# Reading a minibinder's interface with the acetolactate synthase small subunit

The target is the small subunit of acetolactate synthase from Bacteroidota, the regulatory part of an enzyme that helps make branched-chain amino acids. The sequence used here may cover just one domain.

Target sequence: MKEKRFKLSVFTENMPGMLSRITIIFTRRKINIESLNVSESEVKGISRFKIVVHTSEEQIIKITKQLEKQVDVLKANYYSESDMLLQGLEGTKFSKNTIN

The binding site combines a helix, a neighboring strand and nearby loops. An 84-residue minibinder faces it with its own first helix and first strand.

Starting binder: SELYNDFMQRIFNELDKYGLPANVERVPKDNGEIILIITLYKGKRSKTIIVKVKEDIDDEKEIEKLFKKVAKKIKKYGKELLSN

Co-folded model of the target and the binder:
Amino acid sequence: MKEKRFKLSVFTENMPGMLSRITIIFTRRKINIESLNVSESEVKGISRFKIVVHTSEEQIIKITKQLEKQVDVLKANYYSESDMLLQGLEGTKFSKNTIN
Amino acid sequence: SELYNDFMQRIFNELDKYGLPANVERVPKDNGEIILIITLYKGKRSKTIIVKVKEDIDDEKEIEKLFKKVAKKIKKYGKELLSN
Repeated sequence: MKEKRFKLSVFTENMPGMLSRITIIFTRRKINIESLNVSESEVKGISRFKIVVHTSEEQIIKITKQLEKQVDVLKANYYSESDMLLQGLEGTKFSKNTIN
Repeated sequence: SELYNDFMQRIFNELDKYGLPANVERVPKDNGEIILIITLYKGKRSKTIIVKVKEDIDDEKEIEKLFKKVAKKIKKYGKELLSN
């Protein structure tokens, strides 16, 4: 299956164990996390995760669905940098959740 | 490898203990070596840990020794940042 670089943006309640619960979804699938950032979002008490991985679109869809099943996860979005190159501009809008 | 995969998850679990904003970057090299750059933040302050590990590592004693070194630094920096 063709692998692409995907960026995920995940918003969660700021609760103990969220970093571990989110990252295990990737490591159990043996997907290397290329980059992970966790910080406080614009909304107090809500954390934002930014995660970059190389995987198939089939896998990122499964991962996103699993993330959204977490009770403390408020929203999960993904997009492909390859689609940015095809469209030739900033920020991709092809995520099935909120883009476009 | 499985040992590398478990090592990465253990690092994420250690970071989780402190609840601080964090950044983890994975920089692969041509020789199979991975450079991990781990940064913890508190406000404008930060502490960075740099780790070298082979992705194909198969020595359980070596990876455990490495993890203990990294975990010790995460604990040290997490406590320092939280105490100030």

Every structure here is a prediction, and every outcome is computed from those structures rather than measured. Each round mutates the reference, meaning the best design so far, and is compared with it.

## Round 1: E25D and R26K

On the binder's first strand, E25 hydrogen-bonds to and rests against target S35. R26 lies against target N32 and E34, pairing with the backbone of E34. Do E25D and R26K sacrifice binding strength?

Yes, predicted strength is sacrificed, and the starting design remains the reference. The variant cannot be placed reliably on the target. Both mutations preserve charge but change reach and hydrogen-bond geometry, which may matter here, though neither can be blamed individually.

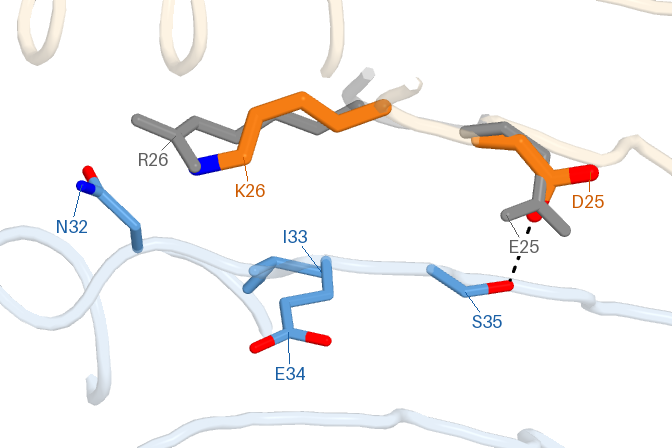
E25D and R26K near target N32, I33, E34 and S35, with old side chains gray, new ones orange and target residues blue. Here and below, any dashes link polar atoms that lie close in one sampled model; the text counts only contacts that most of the models share.

## Round 2: N5Y

Binder N5, early in the first helix, touches target T27 and K30 and hydrogen-bonds to the backbone of T27. Does the N5Y variant retain, exceed or fall short of the reference's binding?

It far exceeds it in the prediction and becomes the reference. Y5 lies against target K30 and N32 and hydrogen-bonds to the backbone of K30. Tyrosine probably suits this loop because it offers a broad ring for contact and a polar tip with long reach.

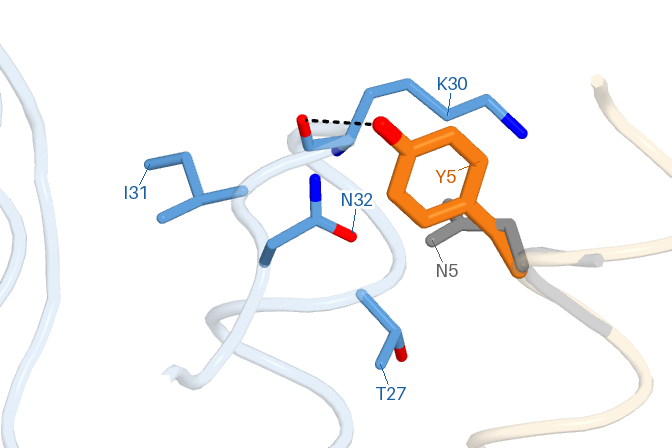
N5Y beside target T27, K30, I31 and N32.

## Round 3: A22F

Binder A22, on the first strand, forms a backbone-to-backbone hydrogen bond with target V38. Is binding tighter or looser after A22F?

It is predicted to be much looser, so the mutation is dropped. No dependable binding arrangement emerges. The surroundings are hydrophobic, but a large, rigid ring may not fit where the strands must come together.

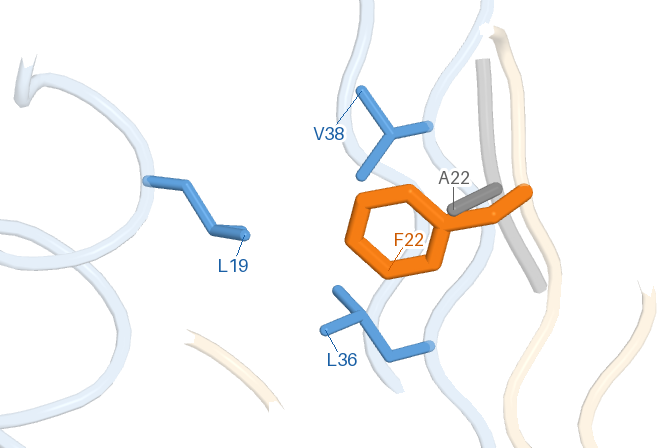
A22F with target L19, L36 and V38.

## Round 4: L20N and G78A

Binder L20, in the loop before the first strand, only grazes target V38. G78, in the binder's second helix, has no lasting target contact. Does the variant with L20N and G78A hold on more tightly?

Seemingly yes: predicted binding improves, and both mutations enter the reference. N20 still only grazes V38 and A78 stays off the interface, so contacts do not explain the gain. Alanine generally stabilizes helices better than glycine, and asparagine suits many turns, so either could be helping the binder's own shape.

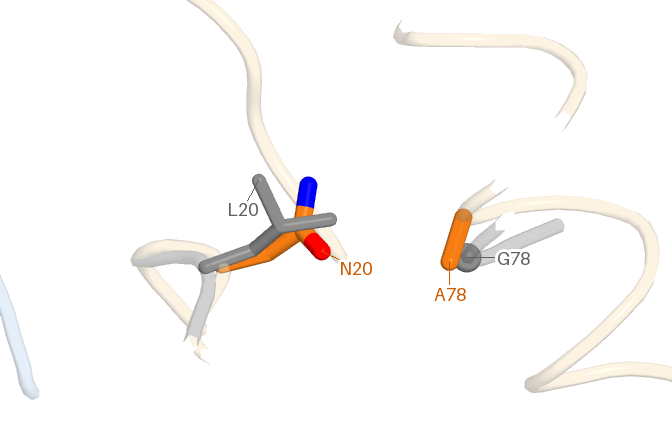
L20N and G78A, with no target residue close enough to be drawn.

## Round 5: Y5I and A22S

Binder Y5 now touches and hydrogen-bonds to both target K30 and N32, while A22 pairs with the backbone of target V38. Do Y5I and A22S cost binding strength?

Yes, a great deal in the prediction, and both are discarded. I5 touches target T27 and K30 but cannot reproduce tyrosine's hydrogen bonds. S22 keeps the backbone pairing, and binder F12 gains contact with target L36. The lost tyrosine is a plausible cause, although a polar serine near V38 could also contribute.

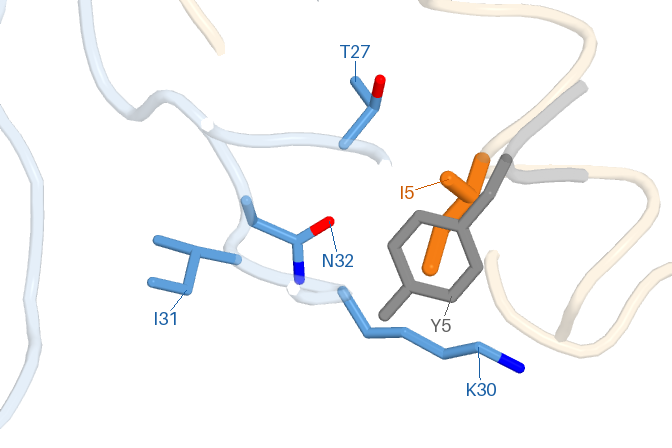
Y5I beside target T27, K30, I31 and N32.

## Round 6: F12T

From the binder's first helix, F12 presses against target T23 and I33. Would the F12T variant match, surpass or trail the reference?

Its predicted binding trails far behind, and F12 stays. The model finds no convincing placement for the binder. Threonine is probably too small and polar to fill the space between the target's helix and strand, and its branching is also less favorable in a helix.

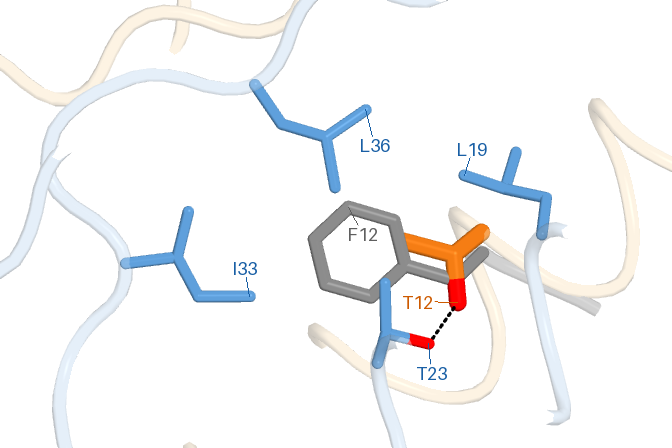
F12T facing target L19, T23, I33 and L36.

## Round 7: Q9T and A22Q

Binder Q9, in the first helix, hydrogen-bonds to target T23 and T27 and to the backbones of S20 and I24, while nestling against T23, I24 and T27. A22 pairs with the backbone of target V38. Should we expect tighter or looser binding after Q9T and A22Q?

Far looser, by the prediction, and neither is kept. The modelled complex is too uncertain to read. Threonine likely cannot span glutamine's hydrogen-bond network, but Q22 also brings a polar group to a hydrophobic spot, so the cause is unresolved.

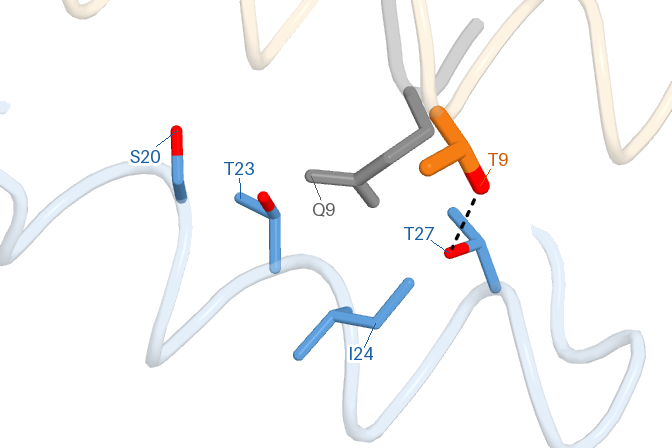
Q9T opposite target S20, T23, I24 and T27.

## Round 8: P21K and A22D

Binder P21 rests against target S39 at the end of a loop, just before A22 pairs with target V38. Do P21K and A22D give a firmer hold?

Seemingly not; the predicted grip loosens sharply, and the reference stands. There is no trustworthy bound arrangement. Removing proline may make the entry to the strand too flexible, while aspartate is a poor strand former and puts charge near hydrophobic residues. Either could be responsible.

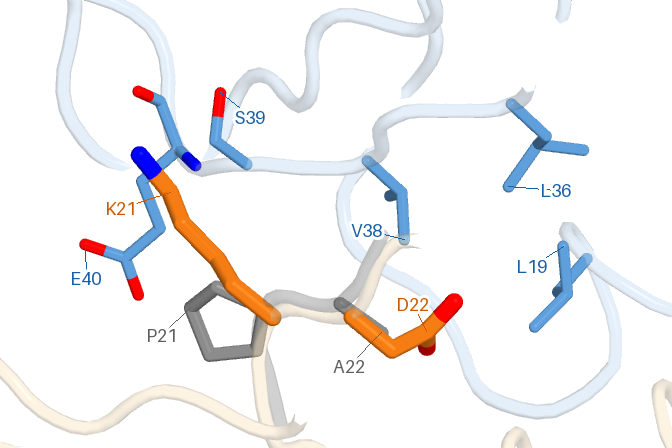
P21K and A22D, with the variant laid onto the earlier design's pose, near target L19, L36, V38, S39 and E40.

## Round 9: F12L and E25K

Binder F12 contacts target T23 and I33, and binder E25 touches and hydrogen-bonds to target S35. Is strength given up with F12L and E25K?

Yes, computed binding is much weaker, and both are rejected. The binder has no well-defined position on the target. Leucine remains hydrophobic but lacks the ring's flat surface, and lysine reverses the charge and cannot accept a hydrogen bond from serine. Their effects cannot be separated.

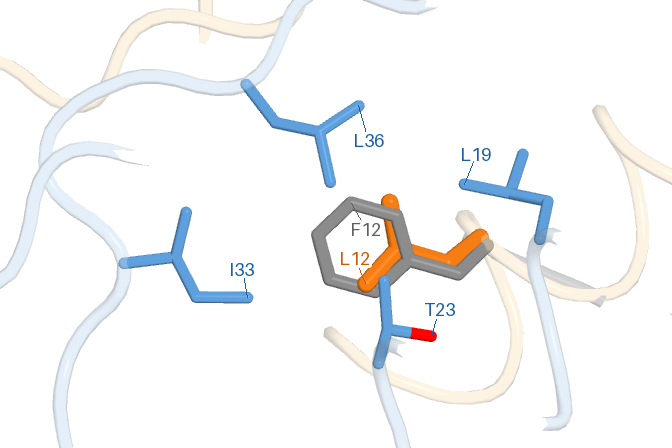
F12L among target L19, T23, I33 and L36.

## Round 10: E55W

Binder E55 reaches from a loop to hydrogen-bond with target N32. Does the E55W variant equal, exceed or fall short of the reference?

It falls short in predicted binding, so E55 is retained. W55 makes no consistent contact with the target. The mutation apparently trades a useful polar interaction for a large ring that finds no surface to settle against.

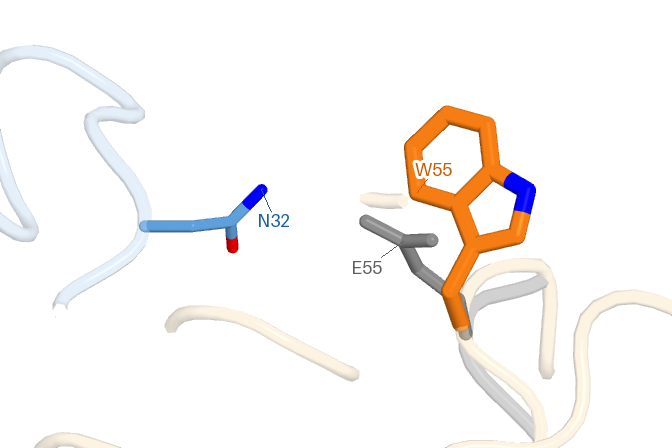
E55W near target N32.

## Round 11: L15F and D16E

In the binder's first helix, L15 only brushes target L19. D16 touches target G17 and L19 and hydrogen-bonds to the backbones of G17 and S20, as well as the S20 side chain. Tighter or looser after L15F and D16E?

Much looser, according to the model, and neither carries forward. No reliable complex is predicted. Aspartate seems well sized to meet the exposed backbone at the start of the target's helix, which glutamate could overshoot. Crowding by F15 is another possibility.

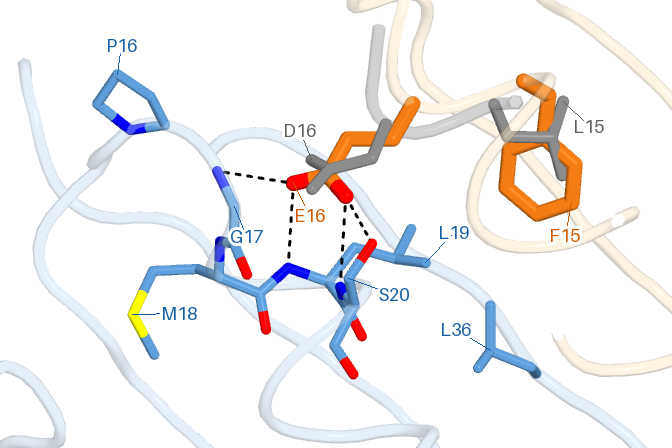
L15F and D16E near target G17, M18, L19, S20 and L36.

## Round 12: Y5L and N23E

Binder Y5 lies against and hydrogen-bonds to target K30 and N32. N23, on the binder's strand, hydrogen-bonds to target N37. Does the variant with Y5L and N23E grip more tightly?

Seemingly not; its modelled grip is far weaker, and it is set aside. L5 touches only K30, and E23 touches N37 without hydrogen bonding. Binder F12 gains target L36, but binder E25 loses its close fit against target S35. Hydrogen bonds vanish at both mutated positions, so either may account for the decline.

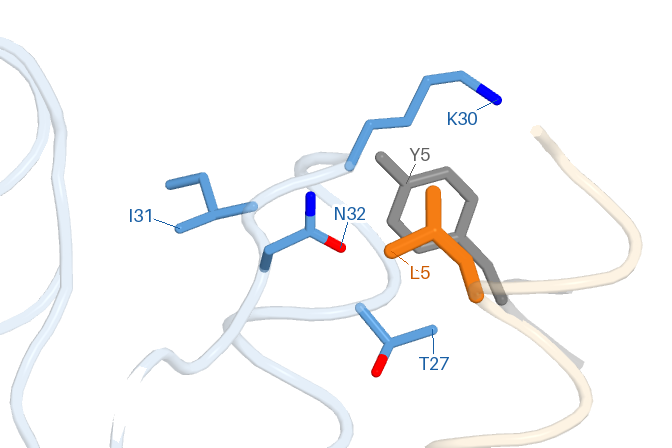
Y5L beside target T27, K30, I31 and N32.

## Round 13: A22L and Y41F

Binder A22 engages target V38 through its backbone, while Y41, on the binder's second strand, has no persistent target contact. Do A22L and Y41F sacrifice binding strength?

No, predicted strength improves, and this becomes the reference. L22 keeps the backbone bond and adds side-chain contact with V38. Binder N20 also settles against V38, and binder F12 gains target T27 and L36.

Leucine may supply hydrophobic surface in a shape that fits better than the phenylalanine of round 3. F41 stays off the interface but could affect the fold, so the credit belongs to the pair.

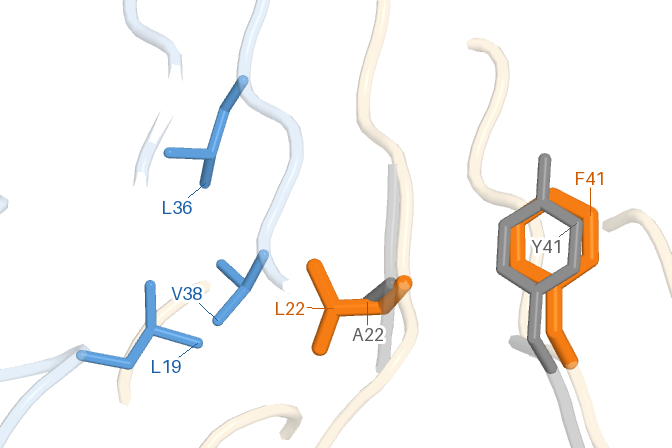
A22L and Y41F, with target L19, L36 and V38.

## Round 14: N20Y

Binder N20 now lies against target V38 and S39 and hydrogen-bonds to target S47. Does N20Y leave binding above, below or level with the reference?

Predicted binding is about level, so N20 stays. Y20 keeps the V38 contact but loses those with S39 and S47. The larger ring may compensate, or those contacts may contribute little.

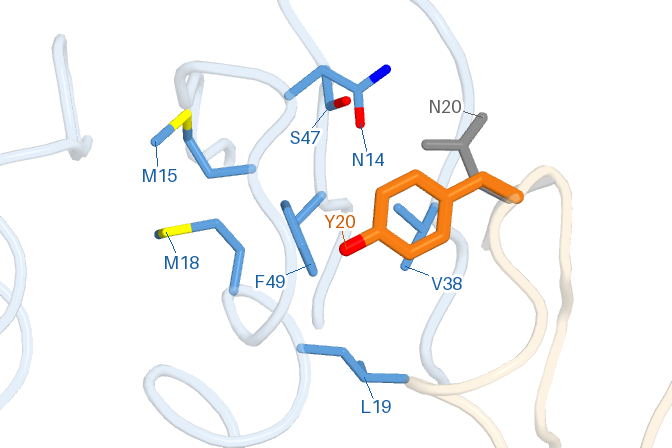
N20Y near target N14, M18, L19, V38, S47 and F49.

## Round 15: F12Y and E25K

Binder F12 now sits against target T23, T27, I33 and L36, and binder E25 touches and hydrogen-bonds to target S35. Is binding tighter or looser with F12Y and E25K?

The prediction is far looser, and the reference is unchanged. Y12 keeps the same neighbors, but K25 only skims target E34 and S35, without the hydrogen bond. Binder N20 also loses target V38, S39 and S47. E25K appears in round 9 too, which makes it suspect, although burying tyrosine's hydroxyl could also be costly.

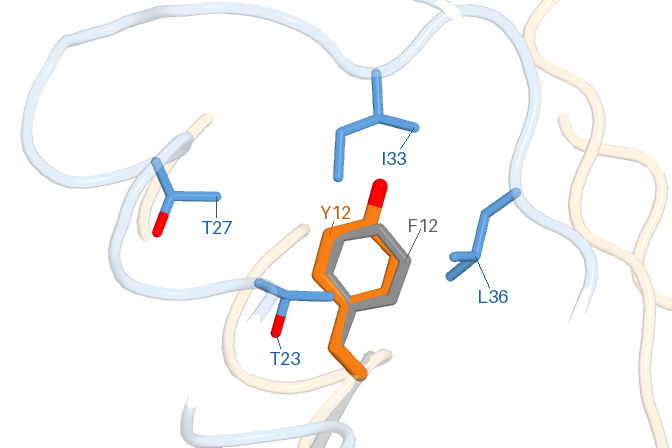
F12Y among target T23, T27, I33 and L36.

## Round 16: F12S

Binder F12 bridges target T23 and T27 on the helix side and I33 and L36 on the strand side. Does the F12S variant hold on more tightly?

Seemingly not; its computed grip loosens greatly, and F12 remains. The binder can no longer be positioned with confidence. As with threonine, a small polar side chain probably leaves this largely hydrophobic space unfilled.

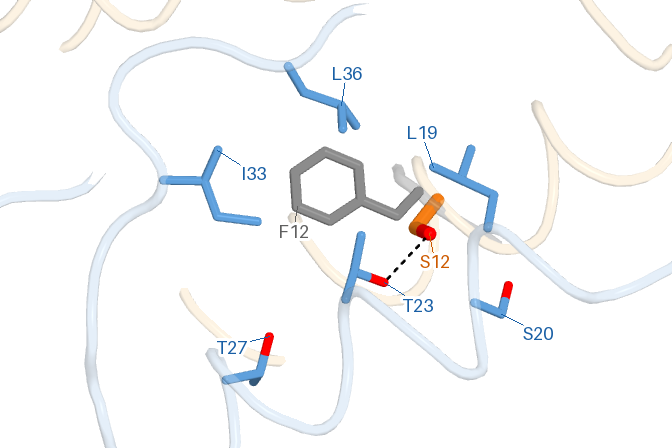
F12S facing target L19, S20, T23, T27, I33 and L36.

## Round 17: N13V and N31E

Binder N13, in the first helix, hydrogen-bonds to target S20, while binder N31 sits in a loop without regular target contact. Do N13V and N31E give up any strength?

No, predicted strength is roughly preserved, but without a gain neither is adopted. V13 only brushes S20, E31 stays off the interface, and binder F12 loses target T27. The N13 hydrogen bond seems dispensable, perhaps because binder D16 also engages S20.

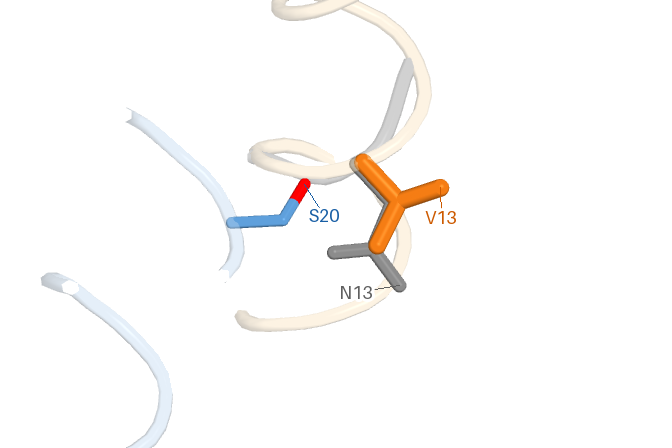
N13V beside target S20.

## What this target wants from a binder

The best design comes from round 13 and carries N5Y, L20N, A22L, Y41F and G78A. It has a confidently modelled interface and is predicted to bind far better than the starting design.

Final binder: SELYYDFMQRIFNELDKYGNPLNVERVPKDNGEIILIITLFKGKRSKTIIVKVKEDIDDEKEIEKLFKKVAKKIKKYAKELLSN

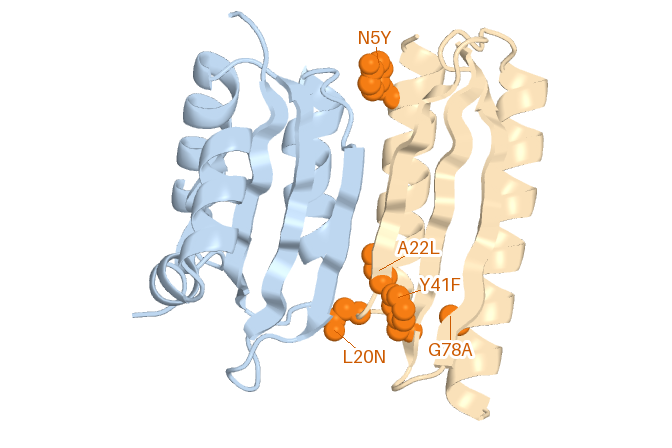
The final complex, with the target pale blue, the binder pale orange and side chains that differ from the start shown as orange spheres.

Along the binder's helix, the predictions favor tyrosine at position 5, which both touches and hydrogen-bonds to target K30 and N32, and phenylalanine at 12, between target T23, T27, I33 and L36. Single mutations support both choices. Q9 and D16 appear to provide polar groups of the right length for the target's helix, though each is changed only alongside another residue.

Along the binder's strand, the predictions favor backbone pairing of positions 22, 24 and 26 with target V38, L36 and E34. The best design enters this strand through P21, places a medium-sized hydrophobic leucine at 22, and uses N23, E25 and R26 to hydrogen-bond with target N37, S35 and N32. These side-chain preferences rest on paired mutations. From its loop, E55 adds a seemingly useful hydrogen bond to N32, while positions 13, 20 and 31 look more forgiving.

The models most clearly disfavor small polar residues at 12, phenylalanine at 22 and tryptophan at 55. With less certainty, they argue against aliphatic residues at 5, polar or charged ones at 22, lysine at 25, and changes in length at 9, 16 or 25, even when the charge is unchanged.